Target, a fungal N-terminal domain-containing protein: MAELGVAGSAVGIISLGIQACQGLMQYYGSWKDAPRDVAQMCKSVRNLEETLKVLKVTIKDKGVATQAETGVQNSIDACSVSIDELQGELIRVREVKGDSIWSKVHGQGRRLLYPFRESTLLKLKGIVAEIRENLSLAVDVLHL

Starting antibody Fv: VH: QVQLQESGAEVMKPGASVKISCKATGYSFTEHPMEWVKQRPGHGLEWIGEIWPKYGSTYYNEKFKGKATFTADTSSNTAYMQLSSLTSEDSAVYYCARDVGEHHYWGQGTTLTVSS VL: DIELTQSPATLSVTPGDSVSLSCRASQSVFIFLHWYQQKSHESPRLLIKYVRLLDSGIPSRFSGSGSGTDFTLSINSVETEDFGMYFCQQNGGAPSTFGGGTKLEIK

Here is the predicted structure of the unmutated complex.
């Protein structure tokens, strides 16, 4: 019931997405000398965070628009699995702490760590892109 | 009310370094990235990069890596950009700007002149 | 880098005319397209954020439209204070980039 109130509402789902984005930005931002592919992934995450924040404010402002609200809700509901997946990746990358001996190694040695593998960065970008795709309807319906 | 106050105009010789400051008031300095932009006549606006003061994280346009270095002092809510090994190509107006979001603001600009 | 191409380079109009300024991106920037006005000896001023959202305090005669790669800034009934330079900016890809600008001048 409490989970349904958060996960089942558009604002709740958006808020979870924002939290996941903020966690990823905090994690990767704590590492010195971010490689280009990390920086590009972080840009995608921050853009997603900004999109979610704009949607959250817009949904609260429009509140009771009947048909527009249904389309927005459906679009955001479609994001919930991917947002959960993003949260899961945040937890997994956090298992590698930035204060380890590896934090002093330049990019190549860092690539052995899960958060800095090419496959991990591509996975994060893919999840972000999937969420963005599902948000397209909400963006269009709200006609910002 | 948000305000970004940049340091005053600078005249420098080639090869020198300069540090431009941008003091932020009216918002939570650590919660928003600060961007730096270069403007020269005939070259338009160029994004130099950004700093997130909370983490000290920096992201540079590849064109400006080695030229620009960003720092931030969270105790004084001031962001800094240092430009090294100055040449005439560095003569420009430099702006700090808060990242686009709920509110977006630009500093007044700092004119840098590099002359022999 | 994502290139932004603005057209026309210069637009000469009489106050009261309605105008449209174009910004084309070399690849999709989603909603991360912003419009700025810059008058002589001033810093840029944000007009439109996220393609179509007016920034606080911007007159309603300004509007934005478009999606993906093709974007338009429209000014309904240009006023004398609207003359100056207009730039688009994308923040969808790294690095962020700006268009070359459109100069709006009095005919």
């Amino acid at each position: 019931m409490a989970e349904l109130g958060v996960a089942g509402s558009a604002v709740g789902i958006i808020s979870l997405g924002i939290q996941a984005c903020q966690g990823l930005m905090q994690y990767y931002g704590s590492w010195k000398d971010a490689p280009r592919d990390v920086a590009q992934m972080c840009k995608s995450v921050r853009n997603l965070e900004e999109t979610l924040k704009v949607l959250k404010v817009t949904i609260k402002d429009k509140g009771v628009a009947t048909q527009a609200e249904t389309g927005v809700q459906n679009s955001i509901d479609a994001c919930s699995v991917s947002i959960d997946e993003l949260q899961g990746e945040l937890i997994r990358v956090r298992e590698v702490k930035g204060d380890s001996i590896w934090s002093k190694v330049h990019g190549q040695g860092r690539r052995l760590l899960y958060p800095f593998r090419e496959s991990t960065l591509l996975k994060l970008k893919g999840i972000v892109a999937e969420i963005r795709e599902n948000l397209s309807l909400a963006v269009d319906v709200l006609h910002l | 009310q948000v305000q970004l106050q940049e340091s005053g105009a600078e005249v420098m010789k080639p090869g020198a370094s300069v540090k431009i400051s941008c003091k932020a008031t009216g918002y939570s300095f650590t919660e928003h990235p600060m961007e730096w932009v270069k403007q020269r006549p005939g070259h338009g606006l160029e994004w130099i990069g950004e700093i997130w003061p909370k983490y000290g994280s920096t992201y540079y346009n590849e064109k400006f890596k080695g030229k620009a270095t960003f720092t931030a002092d969270t105790s004084s809510n001031t962001a800094y950009m240092q430009l090294s090994s100055l040449t005439s190509e560095d003569s420009a107006v430099y702006y700090c700007a808060r990242d686009v979001g709920e509110h977006h603001y630009w500093g007044q600009g700092t004119t840098l002149t590099v002359s022999s | 880098d994502i290139e932004l191409t603005q057209s026309p380079a210069t637009l000469s109009v009489t106050p009261g005319d309605s105008v449209s300024l174009s910004c084309r991106a070399s690849q999709s920037v989603f909603i991360f397209l912003h419009w700025y006005q810059q008058k002589s000896h001033e810093s840029p001023r944000l007009l439109i954020k996220y393609v179509r959202l007016l920034d606080s305090g911007i007159p309603s005669r300004f509007s934005g439209s478009g999606s993906g790669t093709d974007f338009t800034l429209s000014i309904n009934s240009v006023e004398t204070e609207d003359f100056g330079m207009y730039f688009c900016q994308q923040n969808g890809g790294a690095p962020s980039t700006f268009g070359g600008g459109t100069k709006l001048e009095i005919k």

The site was a largely helical surface comprising target residues M25, Q26, G29 to K32, A39, K43, R46, N47, E50, T51 and V54, together with R132, S136, V139, H143 and L144 near the C terminus. Residues were numbered sequentially along each chain, not by an antibody scheme. All structures and binding outcomes were computed rather than measured. Each trial was compared with the baseline, the best design up to that point.

Trial 1 considered light-chain F32T, which worsened predicted binding. The edit replaced an aromatic ring in CDR-L1 with a small polar side chain. Neither design could be placed reliably on the target, so contacts offered no explanation. The starting design remained the baseline.

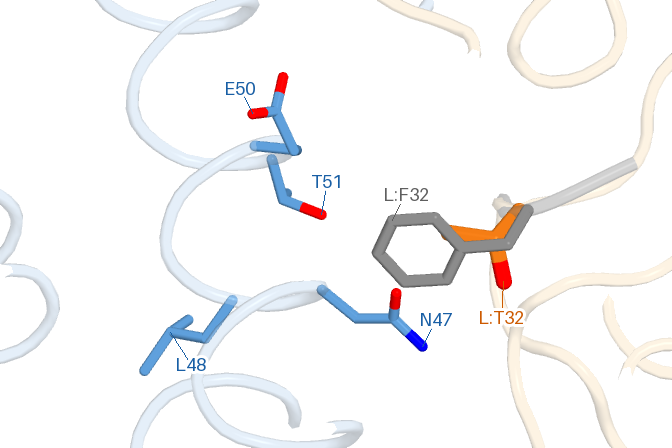
Light-chain F32T is shown with target N47, L48, E50 and T51, with the old side chain gray, the new one orange and target residues blue. In every panel, a dashed line is a polar contact in that particular model; some don't hold up in repeat predictions, and the text doesn't count them.

When light-chain G92D was introduced in trial 2, the prediction was a large improvement. The complex now had a well-defined pose, in which the new CDR-L3 aspartate formed a salt bridge with target R132. Glycine had no side chain to offer the arginine, and the added charge pair probably helped anchor the light chain. The edit was carried forward.

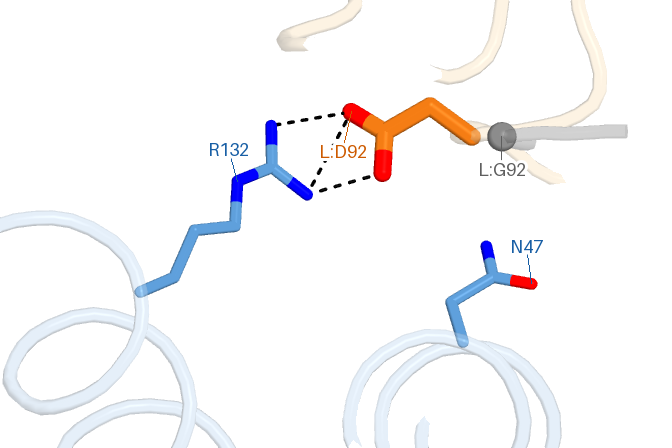
Light-chain G92D is shown with target N47 and R132.

With light-chain F30H included in trial 3, the binder was expected to fall far below the baseline. The CDR-L1 phenylalanine had rested against target R132, whereas the histidine variant had no dependable pose. A smaller, more polar ring was presumably a poorer partner for the arginine's flat head and aliphatic stem. The edit was discarded.

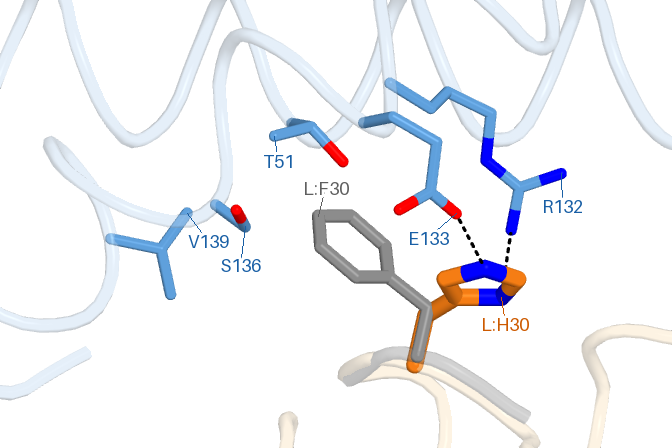
Light-chain F30H is shown with target T51, R132, E133, S136 and V139.

Trial 4 considered light-chain N91W and D92E, which together greatly weakened modelled binding. In the baseline CDR-L3, N91 had hydrogen-bonded to target K43 and, through its backbone, to target N47, while D92 paired with target R132. The variant's placement was uncertain. Tryptophan may have crowded the loop, or the longer glutamate may have mispositioned the charge, but the effects could not be separated. Neither edit was kept.

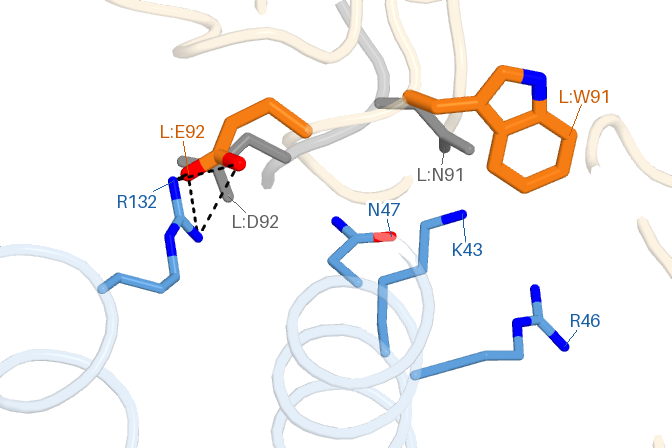
Light-chain N91W and D92E are shown with target K43, R46, N47 and R132.

When light-chain R52Y and D92L were introduced in trial 5, the computed verdict was impairment. In CDR-L2, tyrosine reproduced the arginine's packing against target H143 and L144 and its hydrogen bond to the L144 backbone. The new leucine lay against target R132 and made a backbone hydrogen bond to target N47, but could not form the salt bridge. That loss was the likelier cause, although neither edit was tested alone. Both were dropped.

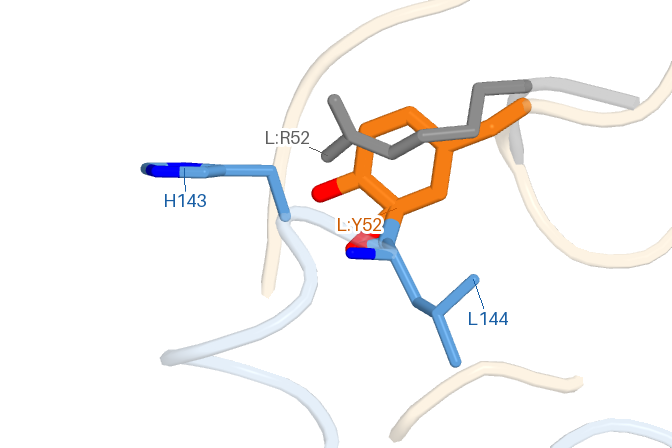
Light-chain R52Y is shown with target H143 and L144, with the old binder superimposed on the new pose.

With heavy-chain P33F and light-chain P95V included in trial 6, the binder was predicted to outbind the baseline. The CDR-H1 proline had only grazed target R46, while phenylalanine packed against it. Light-chain position 95, in CDR-L3, had no persistent target contact before or after. Elsewhere, heavy-chain W52 gained packing on target G29 and heavy-chain D99 a salt bridge with target R46, while light-chain N91 lost a hydrogen bond to target K43. The contacts pointed to the phenylalanine, though an indirect contribution from valine remained possible. Both edits entered the baseline.

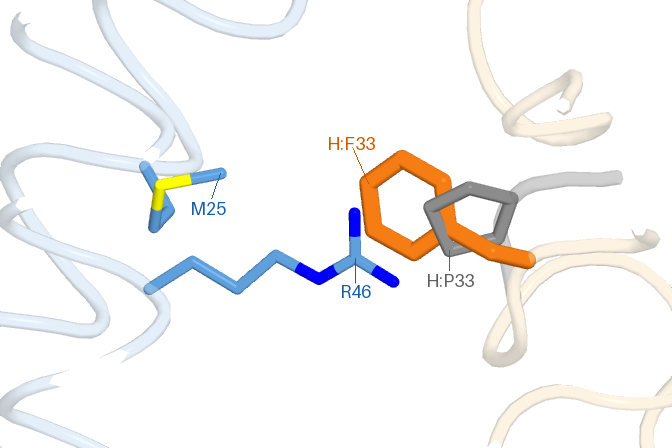
Heavy-chain P33F is shown with target M25 and R46.

Trial 7 considered heavy-chain F33A and D99Y, which reduced predicted binding. Alanine scarcely reached target R46, and the CDR-H3 tyrosine traded the salt bridge with that arginine for a glancing contact with target E50. Heavy-chain W52 also lost its packing on target G29, although light-chain N91 regained its bond to target K43. Removing both a ring and a countercharge from around target R46 plausibly explained the decline. The baseline was retained.

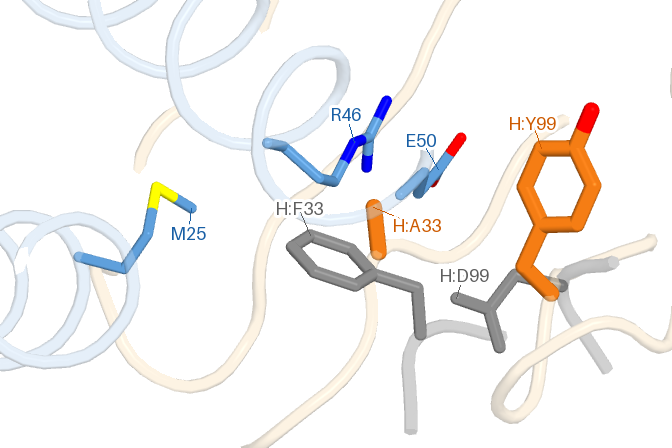
Heavy-chain F33A and D99Y are shown with target M25, R46 and E50.

When heavy-chain Y59V was introduced in trial 8, the prediction was essentially no change. The CDR-H2 tyrosine had leaned on target A39, whereas the shorter valine made no consistent contact, and the hydrogen bond from light-chain N91 to target K43 reappeared. The tyrosine contact therefore seemed minor or readily offset. The edit was not adopted.

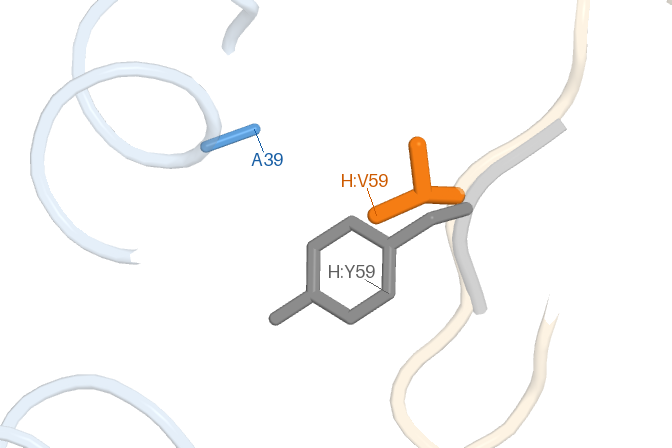
Heavy-chain Y59V is shown with target A39.

With heavy-chain F33P and light-chain D55E included in trial 9, the binder was expected to underperform the baseline. The restored proline did pack against target R46 here, but heavy-chain S57 lost its hydrogen bond to the backbone of target G29. Neither acid at light-chain position 55, in CDR-L2, engaged the target steadily. This suggested that phenylalanine supported the surrounding interface better than proline, although the second edit prevented a clean attribution. Neither was carried forward.

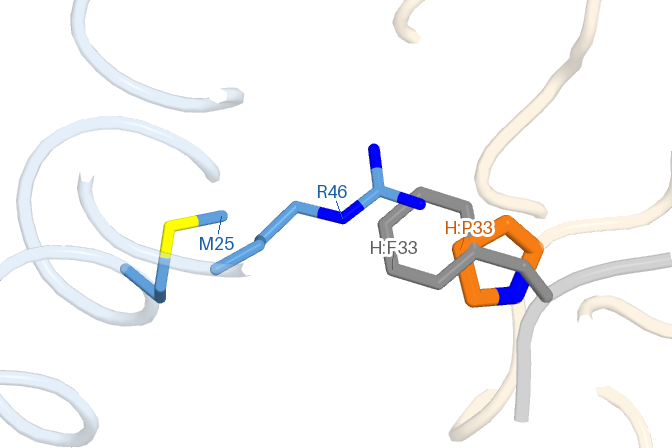
Heavy-chain F33P is shown with target M25 and R46.

Trial 10 considered light-chain F32I, which left modelled binding about the same. Isoleucine sat against target N47 as phenylalanine had. Light-chain L53 gained packing on target V54, and light-chain N91 and the backbone of light-chain G93 gained hydrogen bonds to target K43, without net benefit. A sizeable nonpolar side chain thus appeared sufficient here, consistent with the poorer result for threonine in the starting design. The baseline kept phenylalanine.

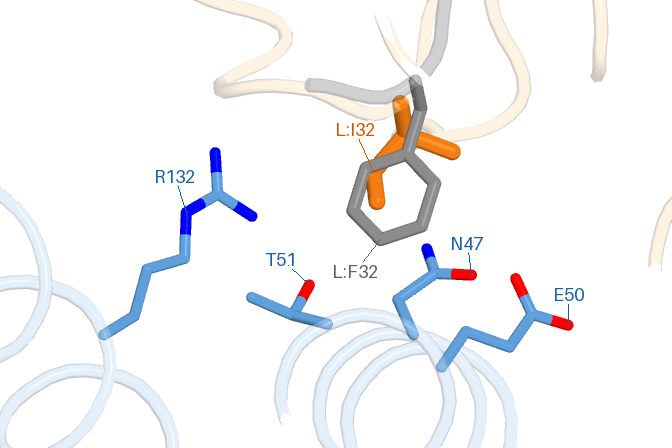
Light-chain F32I is shown with target N47, E50, T51 and R132.

When heavy-chain F33E was introduced in trial 11, the computed result was weaker binding. Despite its complementary charge, glutamate only brushed target R46, where the ring had packed. New packing of heavy-chain Y59 on target R36 and a backbone hydrogen bond from light-chain A94 to target Q40 did not compensate. This single edit suggested that the position was better served by a broad packing surface than by an acid. It was discarded.

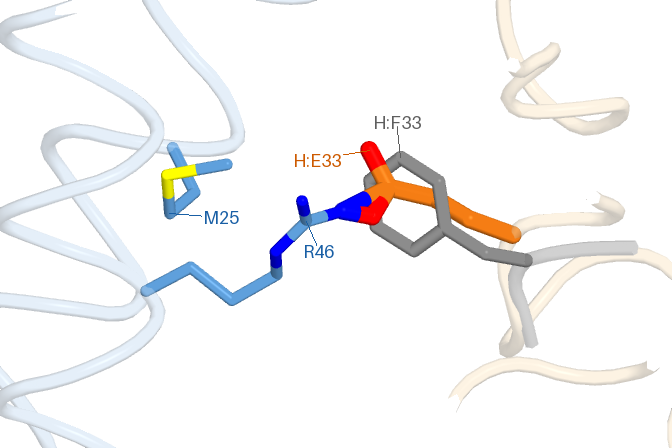
Heavy-chain F33E is shown with target M25 and R46.

With light-chain G93Q included in trial 12, the binder was predicted to track the baseline closely. Both residues made only marginal contact with target K43, so this CDR-L3 position apparently had room for a longer polar side chain but little use for it. Glycine was retained.

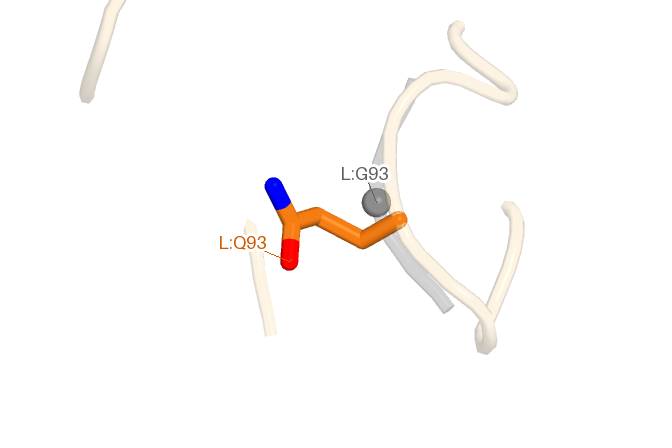
Light-chain G93Q is shown, with no target residue near enough to be drawn.

Trial 13 considered heavy-chain W52I, which sharply worsened predicted binding. The CDR-H2 tryptophan had covered target M25 and G29, while isoleucine held no lasting contact. Heavy-chain D99 also lost its salt bridge with target R46, though light-chain N91 recovered its bond to target K43. A broad indole can lie on the helix surface that a glycine leaves exposed, and the branched isoleucine probably lacked the necessary reach and shape. The edit was dropped.

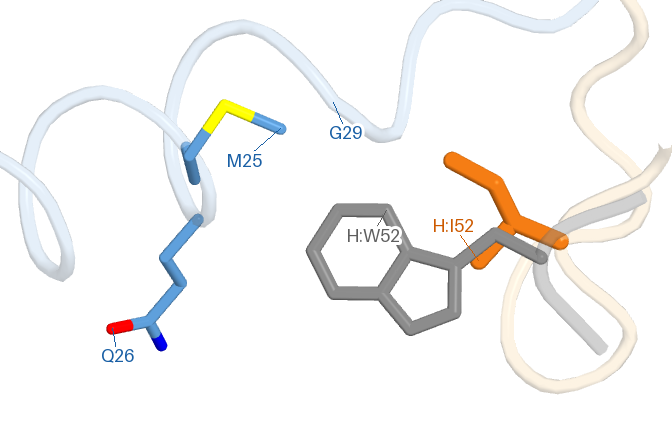
Heavy-chain W52I is shown with target M25, Q26 and G29.

When light-chain N91D and D92T were introduced in trial 14, the prediction was severe impairment. In the baseline, light-chain N91 had made a backbone hydrogen bond to target K43, and light-chain D92 had bonded to target N47 through backbone and side chain while pairing with target R132. The variant yielded no trustworthy pose. An acid one position earlier in the loop apparently could not stand in for D92, though N91D may also have been harmful itself. Neither edit was kept.

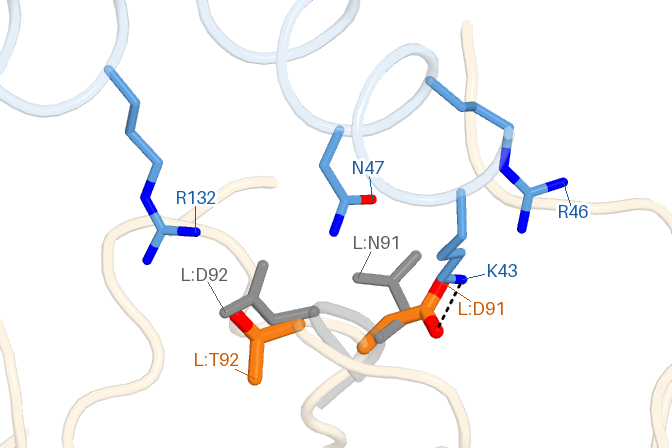
Light-chain N91D and D92T are shown with target K43, R46, N47 and R132.

The best design overall came from trial 6. It carried heavy-chain P33F with light-chain G92D and P95V, and was predicted to bind far better than the starting Fv.

Final design: VH: QVQLQESGAEVMKPGASVKISCKATGYSFTEHFMEWVKQRPGHGLEWIGEIWPKYGSTYYNEKFKGKATFTADTSSNTAYMQLSSLTSEDSAVYYCARDVGEHHYWGQGTTLTVSS VL: DIELTQSPATLSVTPGDSVSLSCRASQSVFIFLHWYQQKSHESPRLLIKYVRLLDSGIPSRFSGSGSGTDFTLSINSVETEDFGMYFCQQNDGAVSTFGGGTKLEIK

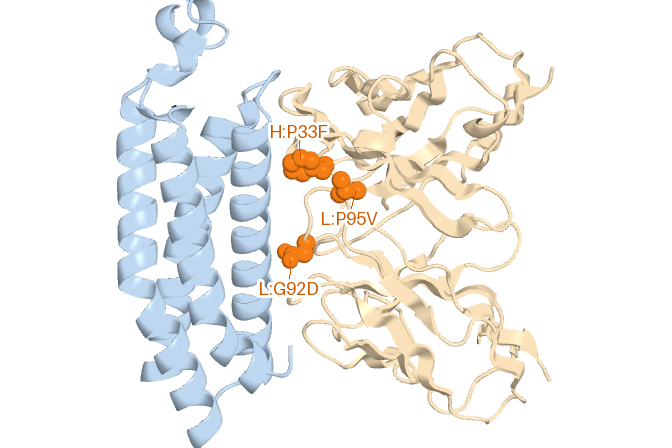
The final complex is shown with the target pale blue, the binder pale orange and the side chains that differ from the start as orange spheres.

Overall, the predictions favored a binder that met target R132 and R46 each with aromatic packing and negative charge. At R132, these came from light-chain F30, which also contacted target T51, S136 and V139, and light-chain D92, which also bonded to target N47. At R46, they came from heavy-chain F33 and the heavy-chain acids E50 and D99. The large ring of heavy-chain W52 was strongly favored over target M25 and G29. Light-chain I31, Y50 and R52 extended the modelled interface across target E50, T51, V54, V139 and the C terminus.

The predictions tolerated isoleucine at light-chain 32, glutamine at light-chain 93 and valine at heavy-chain 59. They disfavored smaller or more polar replacements for the rings at light-chain 30 and heavy-chain 33 and 52, as well as every variant that replaced light-chain D92 or heavy-chain D99, although those replacements always came with a second edit.